The target was proteinase inhibitor I78 from Pseudogymnoascus, possibly a single domain of that protein. The site combined strand and loop surfaces with a little helix, and the binder was an antibody Fv.

Target sequence: MPLVAPQISGDVVPQTQDWTNRLMGKTIGDENSVTTFAMSDLPENTRIIPEGQPAALDFQENRLNVHLGKDGTVRQVTQG

Starting design: VH: QVQLVQSGAEVKKPGSSVKVSCKASGGSFSNYAMHWVRQAPGQGLEWMGIISIYFDETYYNQRFKGRVTITADESTSTAYMELSSLRSEDTAVYYCARILDVSRPTDGLAVWGQGTLVTVSS VL: DIVMTQTPLSLSVTPGQPASISCRSSQSILELKHGSLLHWYLQKPGQSPQLLIYEASNRASGVPDRFSGSGSGTDFTLKISRVEAEDVGVYYCMQSYLLPYTFGQGTKLEIK

Backbone model:
Amino acid sequence: MPLVAPQISGDVVPQTQDWTNRLMGKTIGDENSVTTFAMSDLPENTRIIPEGQPAALDFQENRLNVHLGKDGTVRQVTQG
Amino acid sequence: QVQLVQSGAEVKKPGSSVKVSCKASGGSFSNYAMHWVRQAPGQGLEWMGIISIYFDETYYNQRFKGRVTITADESTSTAYMELSSLRSEDTAVYYCARILDVSRPTDGLAVWGQGTLVTVSS
Amino acid sequence: DIVMTQTPLSLSVTPGQPASISCRSSQSILELKHGSLLHWYLQKPGQSPQLLIYEASNRASGVPDRFSGSGSGTDFTLKISRVEAEDVGVYYCMQSYLLPYTFGQGTKLEIK
């Protein structure tokens, strides 16, 4: 019985919502700035998903999934 | 230690279908995706598709144009790959494969079934 | 689809000598968090493929240290420092950056 993955909506779980607030609209890079989130500040258990890739492969309960748009900006954050 | 054990070899007529099974043992089943890869005689490896078992989602190589269906049965820890409208070009060894350990997430396929030879001939 | 091109397609090597296999992708397969999503497999005669190297340079469990991988982005190399008889088989690179996953054509290694 699969669990429904968190979505960016009014029902976002607290941990995912915190990460969404910190990441949305930024690029992933070497240093923190108003436009960039430092790769080193991501949890060790983080998956960066390029535009056009499936969000769901293997499941890991505490994994942060960072979905990128074509321009490299964060467009969605999920957990699973 | 995880093992993937596949169903036995099959001989099929053109136009028919084949369904290959892949039973997993020695660990969690539902947290893993199962990949299917085939190899025609004397040829290289060709990725066919994947099922994300936990999310019950599938993704197929478009080269097969809807002839492939991948499913899983959690109660028996078994994945299936069905290939329809068989042609002689589909003669190949079919493998299931997955990653070793979701807690160390790499895309490297470390666990492979023994392979299932499917021969399509008239 | 990302095209993976291996060279050479076959090698004949004297035991104890080094071997080198190249794999080139048609576009970058570099993922910022995990590096290049390039994996190497060996298929020994009559066997299923076995993972040798994952993410360009990491040896899989149980793989001897005479195997090493290098490269980034689009150009990758598998090296065997001293070829042994048990290394005979076909070597494949595979990218996992985009679906569908794609393999190189294979490089057959033989002992002469």

All structures and binding outcomes here were computed, not measured. Numbering runs sequentially along each chain, without an antibody scheme.

At the start, the heavy chain gathered around target A56, L57, D58 and F59. The first light-chain binding loop met target I28, P43 and I48, while the third met target P50, Q53 and P54.

Step 1 changed heavy-chain T to S at position 106 and light-chain H to Q at position 34. The threonine had no steady contact, and the histidine grazed target T46 and R47. Predicted binding was improved, and this became the working design. Heavy-chain S106 made a backbone hydrogen bond to target Q60, while light-chain Q34 hydrogen-bonded to target N45 and R47. A flexible amide plausibly suited this polar patch, though either mutation could have helped.

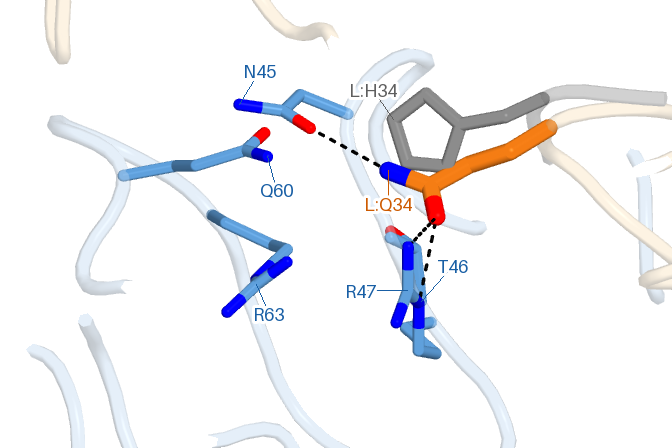
Light-chain H to Q at 34, with the old binder laid onto the new pose, the old side chain gray, the new orange, and target N45, T46, R47, Q60 and R63 blue. Only one of the repeated predictions is pictured each time, with dashes for its possible hydrogen bonds; the discussion ignores those that don't recur across predictions.

Step 2 changed heavy-chain I to A at position 99 and light-chain Q to H at position 34. The isoleucine had rested against target D58, and the glutamine had bonded to target N45 and R47. Predicted binding was greatly reduced. No reliable pose emerged, so lost packing and hydrogen bonds were only possible causes.

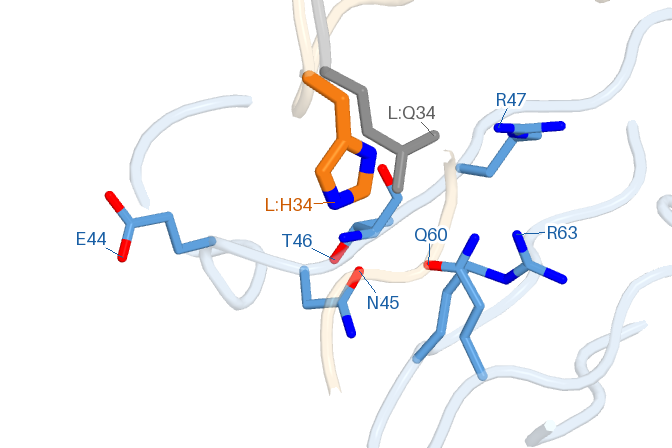
Light-chain Q to H at 34, laid onto the earlier pose near target N45, T46 and R47.

Step 3 paired light-chain Q to H at position 34, the partner of target N45 and R47, with light-chain S to N at position 36, which had no steady contact. The pair was predicted to diminish binding sharply. The complex was too uncertain to interpret, although the shared histidine cast suspicion on position 34.

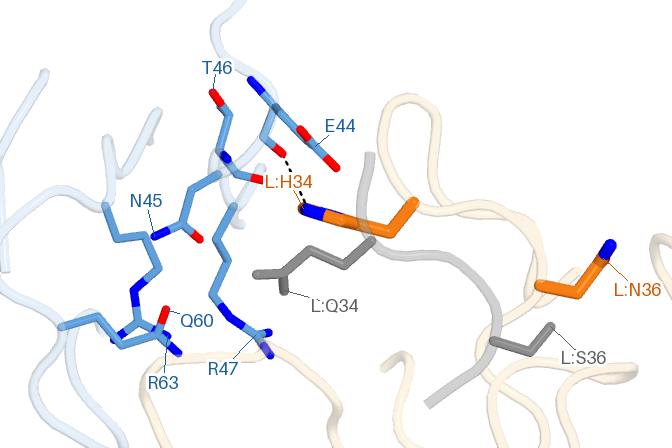
Light-chain Q to H at 34 and S to N at 36, with target N45, R47 and Q60.

Step 4 changed heavy-chain F to Y at position 55 and light-chain L to I at position 98. The phenylalanine had touched target L57, F59 and G80, and the leucine target Q53. The mutations were predicted to boost binding, and both entered the working design. Heavy-chain Y55 kept target F59, light-chain I98 kept target Q53, and heavy-chain V102 gained contact with target D58 and Q60. The benefit may have come from a resettling of the loops.

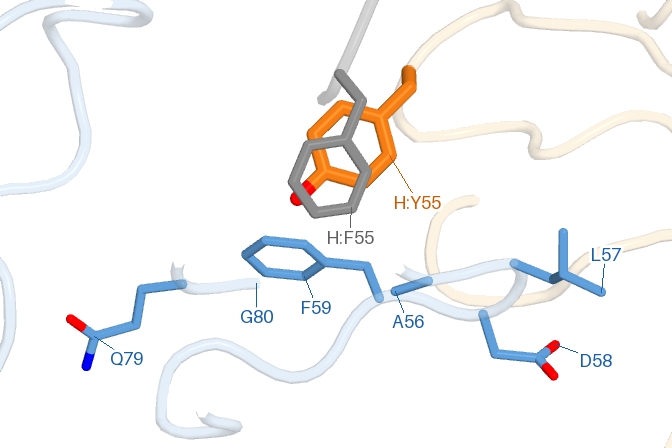
Heavy-chain F to Y at 55, with target L57, F59 and G80.

Step 5 changed heavy-chain Y to H at position 32 and light-chain Q to H at position 34. In the working design, these only brushed target D58 and R47, respectively. Predicted binding was reduced. Both histidines made faint contacts, and heavy-chain I99 lost target D58. Another setback with histidine at light-chain 34 suggested a preference for glutamine.

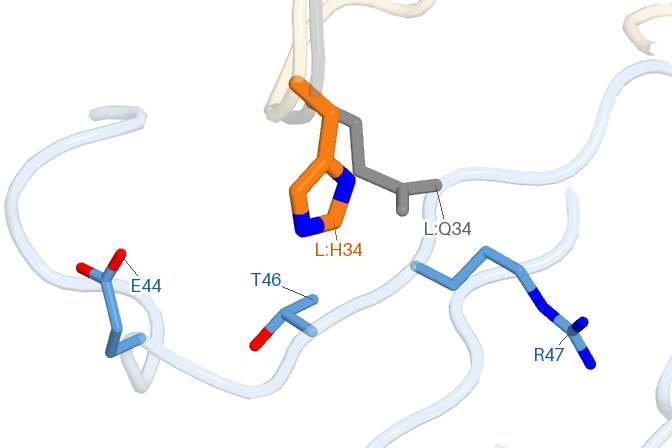
Light-chain Q to H at 34, with target E44, T46 and R47.

Step 6 changed heavy-chain N to I at position 31 and light-chain K to I at position 33. The asparagine had lain against target F59, bonding backbone to backbone, and the lysine against target E44, T46 and I48. Predicted binding was essentially unchanged, and neither mutation was kept. Heavy-chain I31 preserved the bond, which needed no particular side chain. Light-chain I33 met target M39, L42, T46 and I48, a more hydrophobic setting that brought no evident gain.

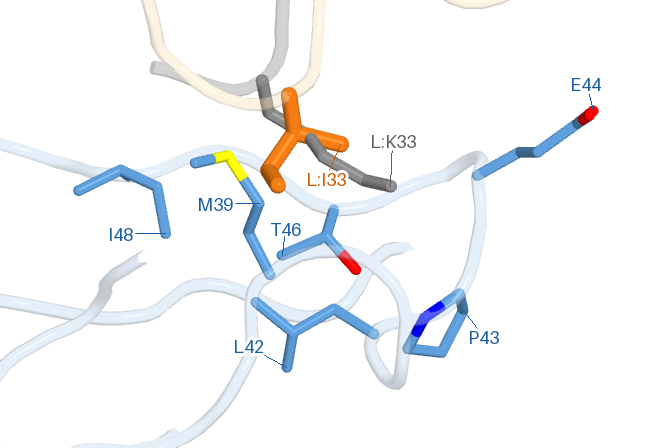
Light-chain K to I at 33, with target M39, L42, T46 and I48.

Step 7 made the heavy-chain mutations S to G at position 52 and P to E at position 105. The serine had touched target L57 and bonded to its backbone, while the proline had skimmed target N45 and Q60. This was predicted to diminish binding. The glycine scarcely reached target L57, the glutamate found no steady partner, and contacts with target P54 and D58 were lost elsewhere. Removing a rigid proline may have loosened its loop.

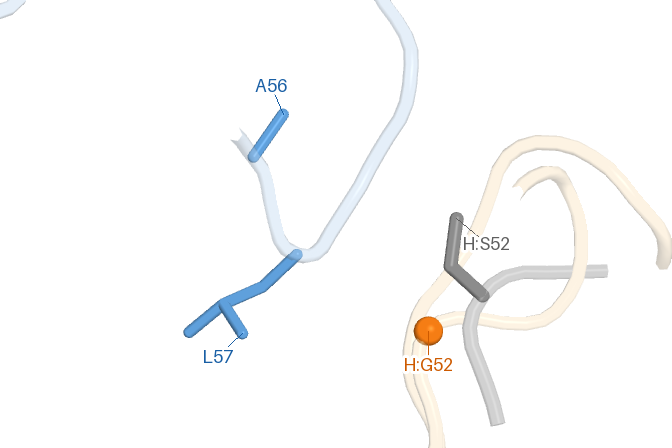
Heavy-chain S to G at 52, with target A56 and L57.

Step 8 changed heavy-chain Y to G at position 59 and light-chain L to Y at position 32. The tyrosine had covered target P54 and L57, and the leucine target I28. Predicted binding was reduced severely, with no dependable pose. Stripping a ring from one hydrophobic patch or crowding another could have been responsible.

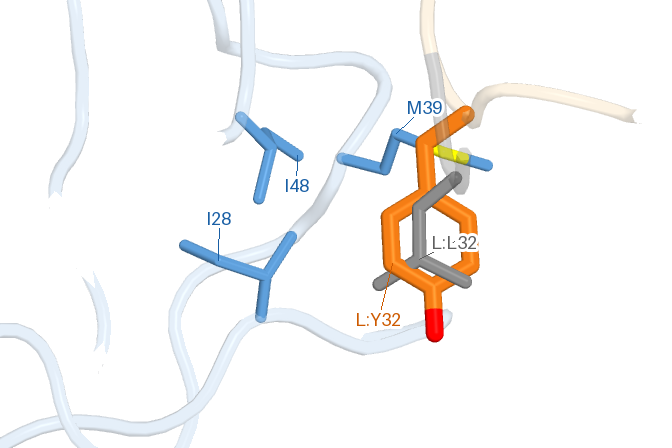
Light-chain L to Y at 32, with target I28, M39 and I48.

Step 9 made the heavy-chain mutations Y to K at position 54 and I to R at position 99, replacing residues that leaned on target F59 and D58, respectively. Predicted binding was greatly reduced, and the binder could not be placed reliably. Long, charged side chains may have been poor substitutes for this packing, even with an acid nearby.

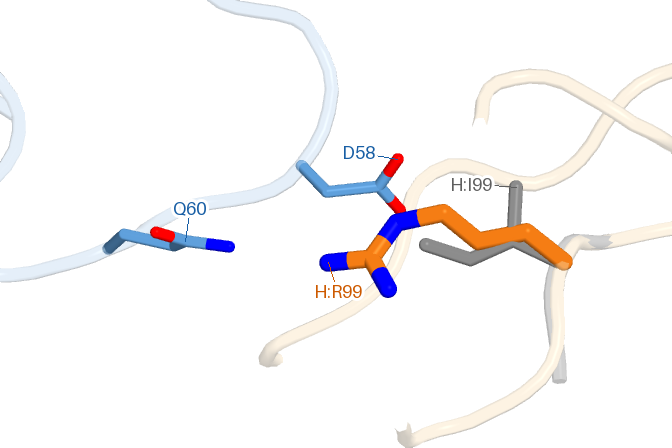
Heavy-chain I to R at 99, laid onto the earlier pose near target D58 and Q60.

Step 10 combined heavy-chain S to G at position 52 with light-chain Y to N at position 97. The serine had bonded to target L57, and the tyrosine had lain against target P50. The combination was predicted to diminish binding strongly. The glycine only grazed target L57, the asparagine made no steady contact, and light-chain E31 lost target I48. Aromatic rings pack well against proline, so losing this one was a plausible cost.

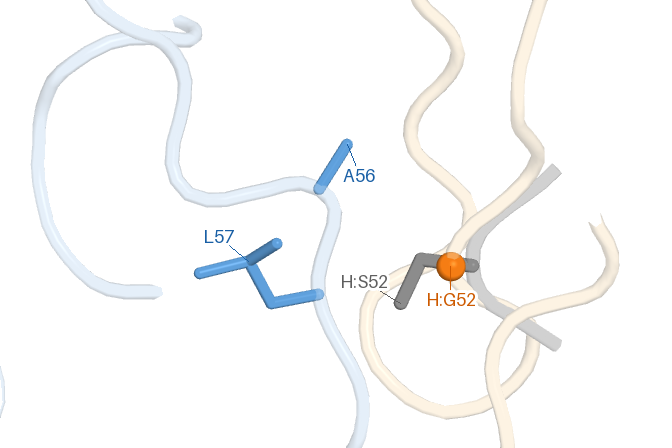
Heavy-chain S to G at 52, beside target A56 and L57.

Step 11 made the heavy-chain mutations N to F at position 31 and I to K at position 99, whose old residues had contacted target F59 and D58, respectively. Predicted binding was about unchanged, so the working design stood. The phenylalanine touched target F59 without the backbone bond. The lysine lay along target D58 and hydrogen-bonded to target Q60 and the F59 backbone. Gains and losses may have cancelled.

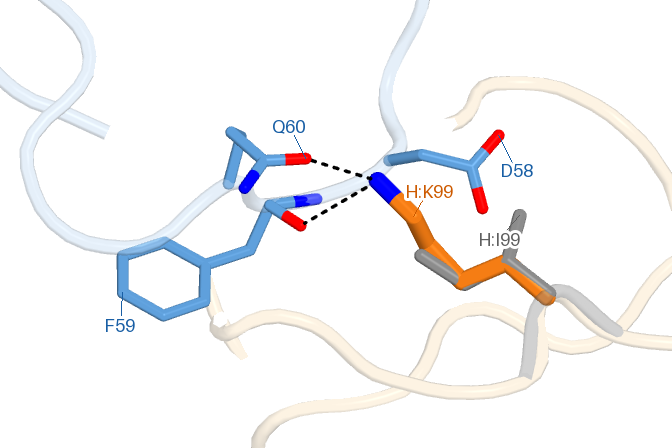
Heavy-chain I to K at 99, with the old binder laid onto the new pose near target D58, F59 and Q60.

Step 12 combined heavy-chain S to G at position 52 with light-chain S to D at position 96. The former serine had bonded to target L57, and the latter had no steady contact. Predicted binding was improved, and both mutations joined the working design. Neither new residue made a firm contact, but heavy-chain E57 reached target L57, and the backbones of heavy-chain R104 and P105 bonded to target Q60 and R47, respectively. Heavy-chain D107 lost its salt bridge to target R47. Since the same glycine had accompanied earlier losses, the gain was probably indirect and dependent on its partner mutation.

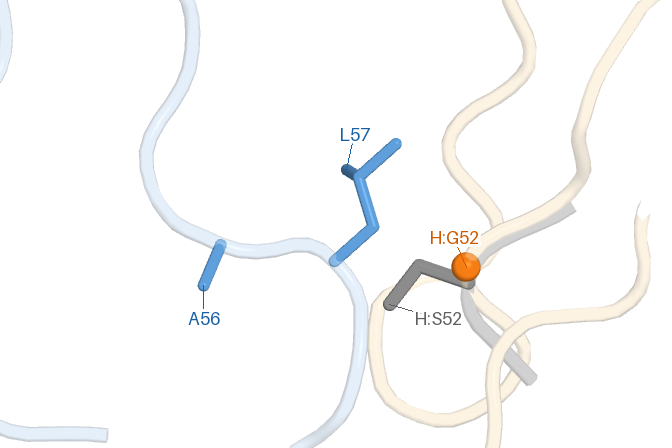
Heavy-chain S to G at 52, near target A56 and L57.

Step 13 changed heavy-chain A to Y at position 33 and light-chain E to Y at position 31. The alanine had touched target L57, while the glutamate had lain against target R47 and I48 and bonded to the I48 backbone. Predicted binding was reduced steeply. No trustworthy pose was available, but either ring might have been too bulky.

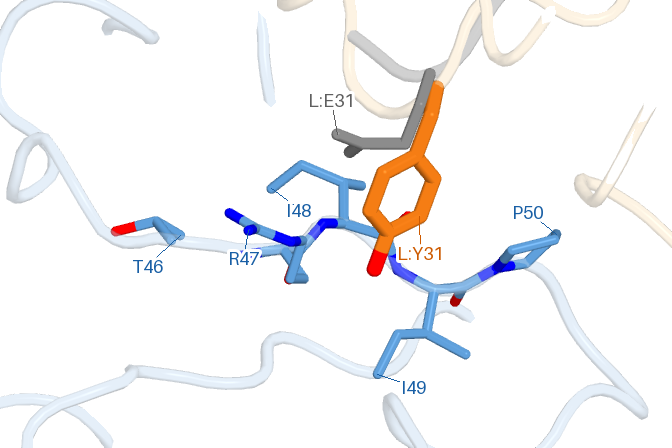
Light-chain E to Y at 31, laid onto the earlier pose near target R47, I48 and P50.

Step 14 made the heavy-chain mutations Y to F at position 32 and Y to L at position 55. The first tyrosine had brushed target L57 and D58, and the second had packed against target F59. Together they were predicted to diminish binding. The phenylalanine remained peripheral, while the leucine and heavy-chain N31 both lost their packing with target F59, suggesting that position 55 needed a ring's reach.

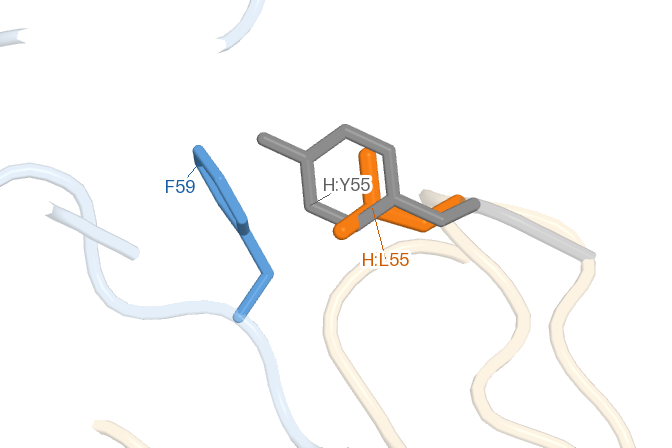
Heavy-chain Y to L at 55, with target F59.

Step 15 changed heavy-chain Y to M at position 54 and light-chain L to F at position 32. The tyrosine had touched target F59, and the leucine target I28 and I48. Predicted binding was greatly reduced. Both replacements kept those contacts, and the phenylalanine added target M39, but hydrogen bonds to target R47 vanished elsewhere. Extra bulk may have shifted the binder.

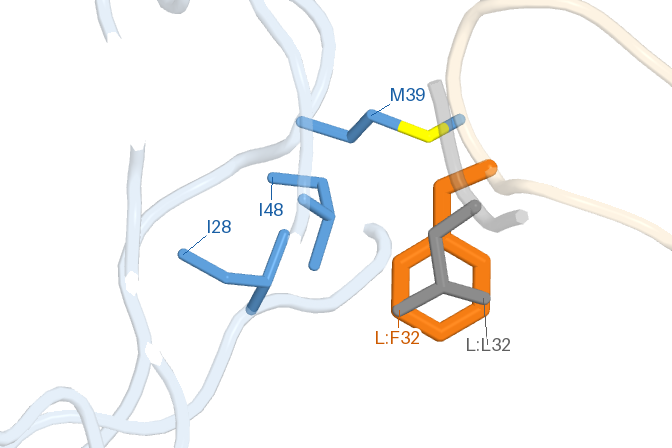
Light-chain L to F at 32, with target I28, M39 and I48.

Step 16 changed heavy-chain Y to F at position 55, against target F59, and light-chain E to L at position 31, against target R47 and I48. The pair was predicted to diminish binding severely. The phenylalanine retained target F59, but the leucine moved to target P50, and hydrogen bonds to target R47, I48 and Q53 disappeared. The leucine side chain's inability to hydrogen-bond probably contributed.

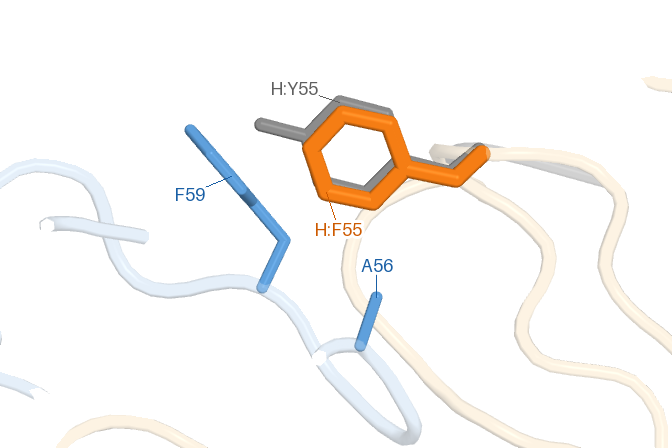
Heavy-chain Y to F at 55, with target A56 and F59.

Step 17 changed heavy-chain Y to V at position 54 and light-chain E to N at position 31. The tyrosine had met target F59, and the glutamate target R47 and I48. Predicted binding was sharply reduced. The valine still touched target F59, while the asparagine kept the bond to the target I48 backbone but lost the packing. Both side chains may have been too short to substitute fully.

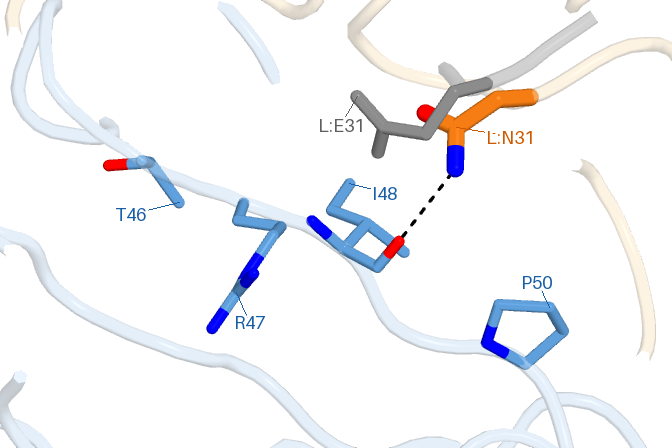
Light-chain E to N at 31, with target T46, R47, I48 and P50.

Step 18 changed heavy-chain I to K at position 99, against target D58, and light-chain S to N at position 36, which lacked a steady contact. Predicted binding was greatly reduced. The lysine formed a salt bridge with target D58 and the asparagine found no partner, while hydrogen bonds to target R47 were lost. Lysine had been tolerated in step 11, so the asparagine or the altered background may have been responsible.

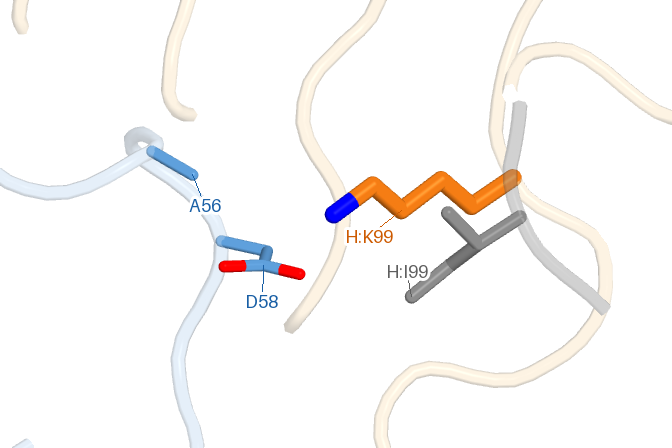
Heavy-chain I to K at 99, with target A56 and D58.

The best design overall came from step 12. It carried heavy-chain G52, Y55 and S106 with light-chain Q34, D96 and I98. Its predicted binding was greatly improved over the start, with moderate confidence in the modelled interface.

Final design: VH: QVQLVQSGAEVKKPGSSVKVSCKASGGSFSNYAMHWVRQAPGQGLEWMGIIGIYYDETYYNQRFKGRVTITADESTSTAYMELSSLRSEDTAVYYCARILDVSRPSDGLAVWGQGTLVTVSS VL: DIVMTQTPLSLSVTPGQPASISCRSSQSILELKQGSLLHWYLQKPGQSPQLLIYEASNRASGVPDRFSGSGSGTDFTLKISRVEAEDVGVYYCMQDYILPYTFGQGTKLEIK

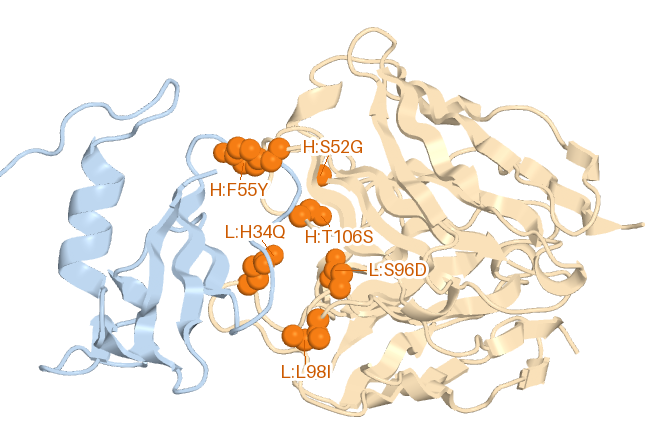
The whole final complex, with the target pale blue, the binder pale orange and side chains that differ from the start as orange spheres.

Because mutations always came in pairs, the preferences at single positions remained inferences. On the heavy chain, the predictions favored aromatic packing, with Y54 and Y55 against target F59 and Y59 against target P54 and L57. They also favored keeping small A33 beside target L57, I99 against target D58, and P105 in a loop whose backbone bonded to target R47 and Q60.

On the light chain, they favored long polar side chains at the target strand, with E31 both packing against and bonding to target I48, and Q34 bonding to target R47. Aliphatic L32 suited target I28 and I48, and aromatic Y97 suited target P50. Heavy-chain 31 and light-chain 33 tolerated hydrophobic replacements.

The predictions disfavored removing interface rings, adding rings at heavy-chain 33 or light-chain 31 and 32, and placing histidine at light-chain 34 or asparagine at light-chain 36. Above all, they favored preserving the hydrogen bonds around target R47 and I48 over gaining an isolated salt bridge or hydrophobic contact.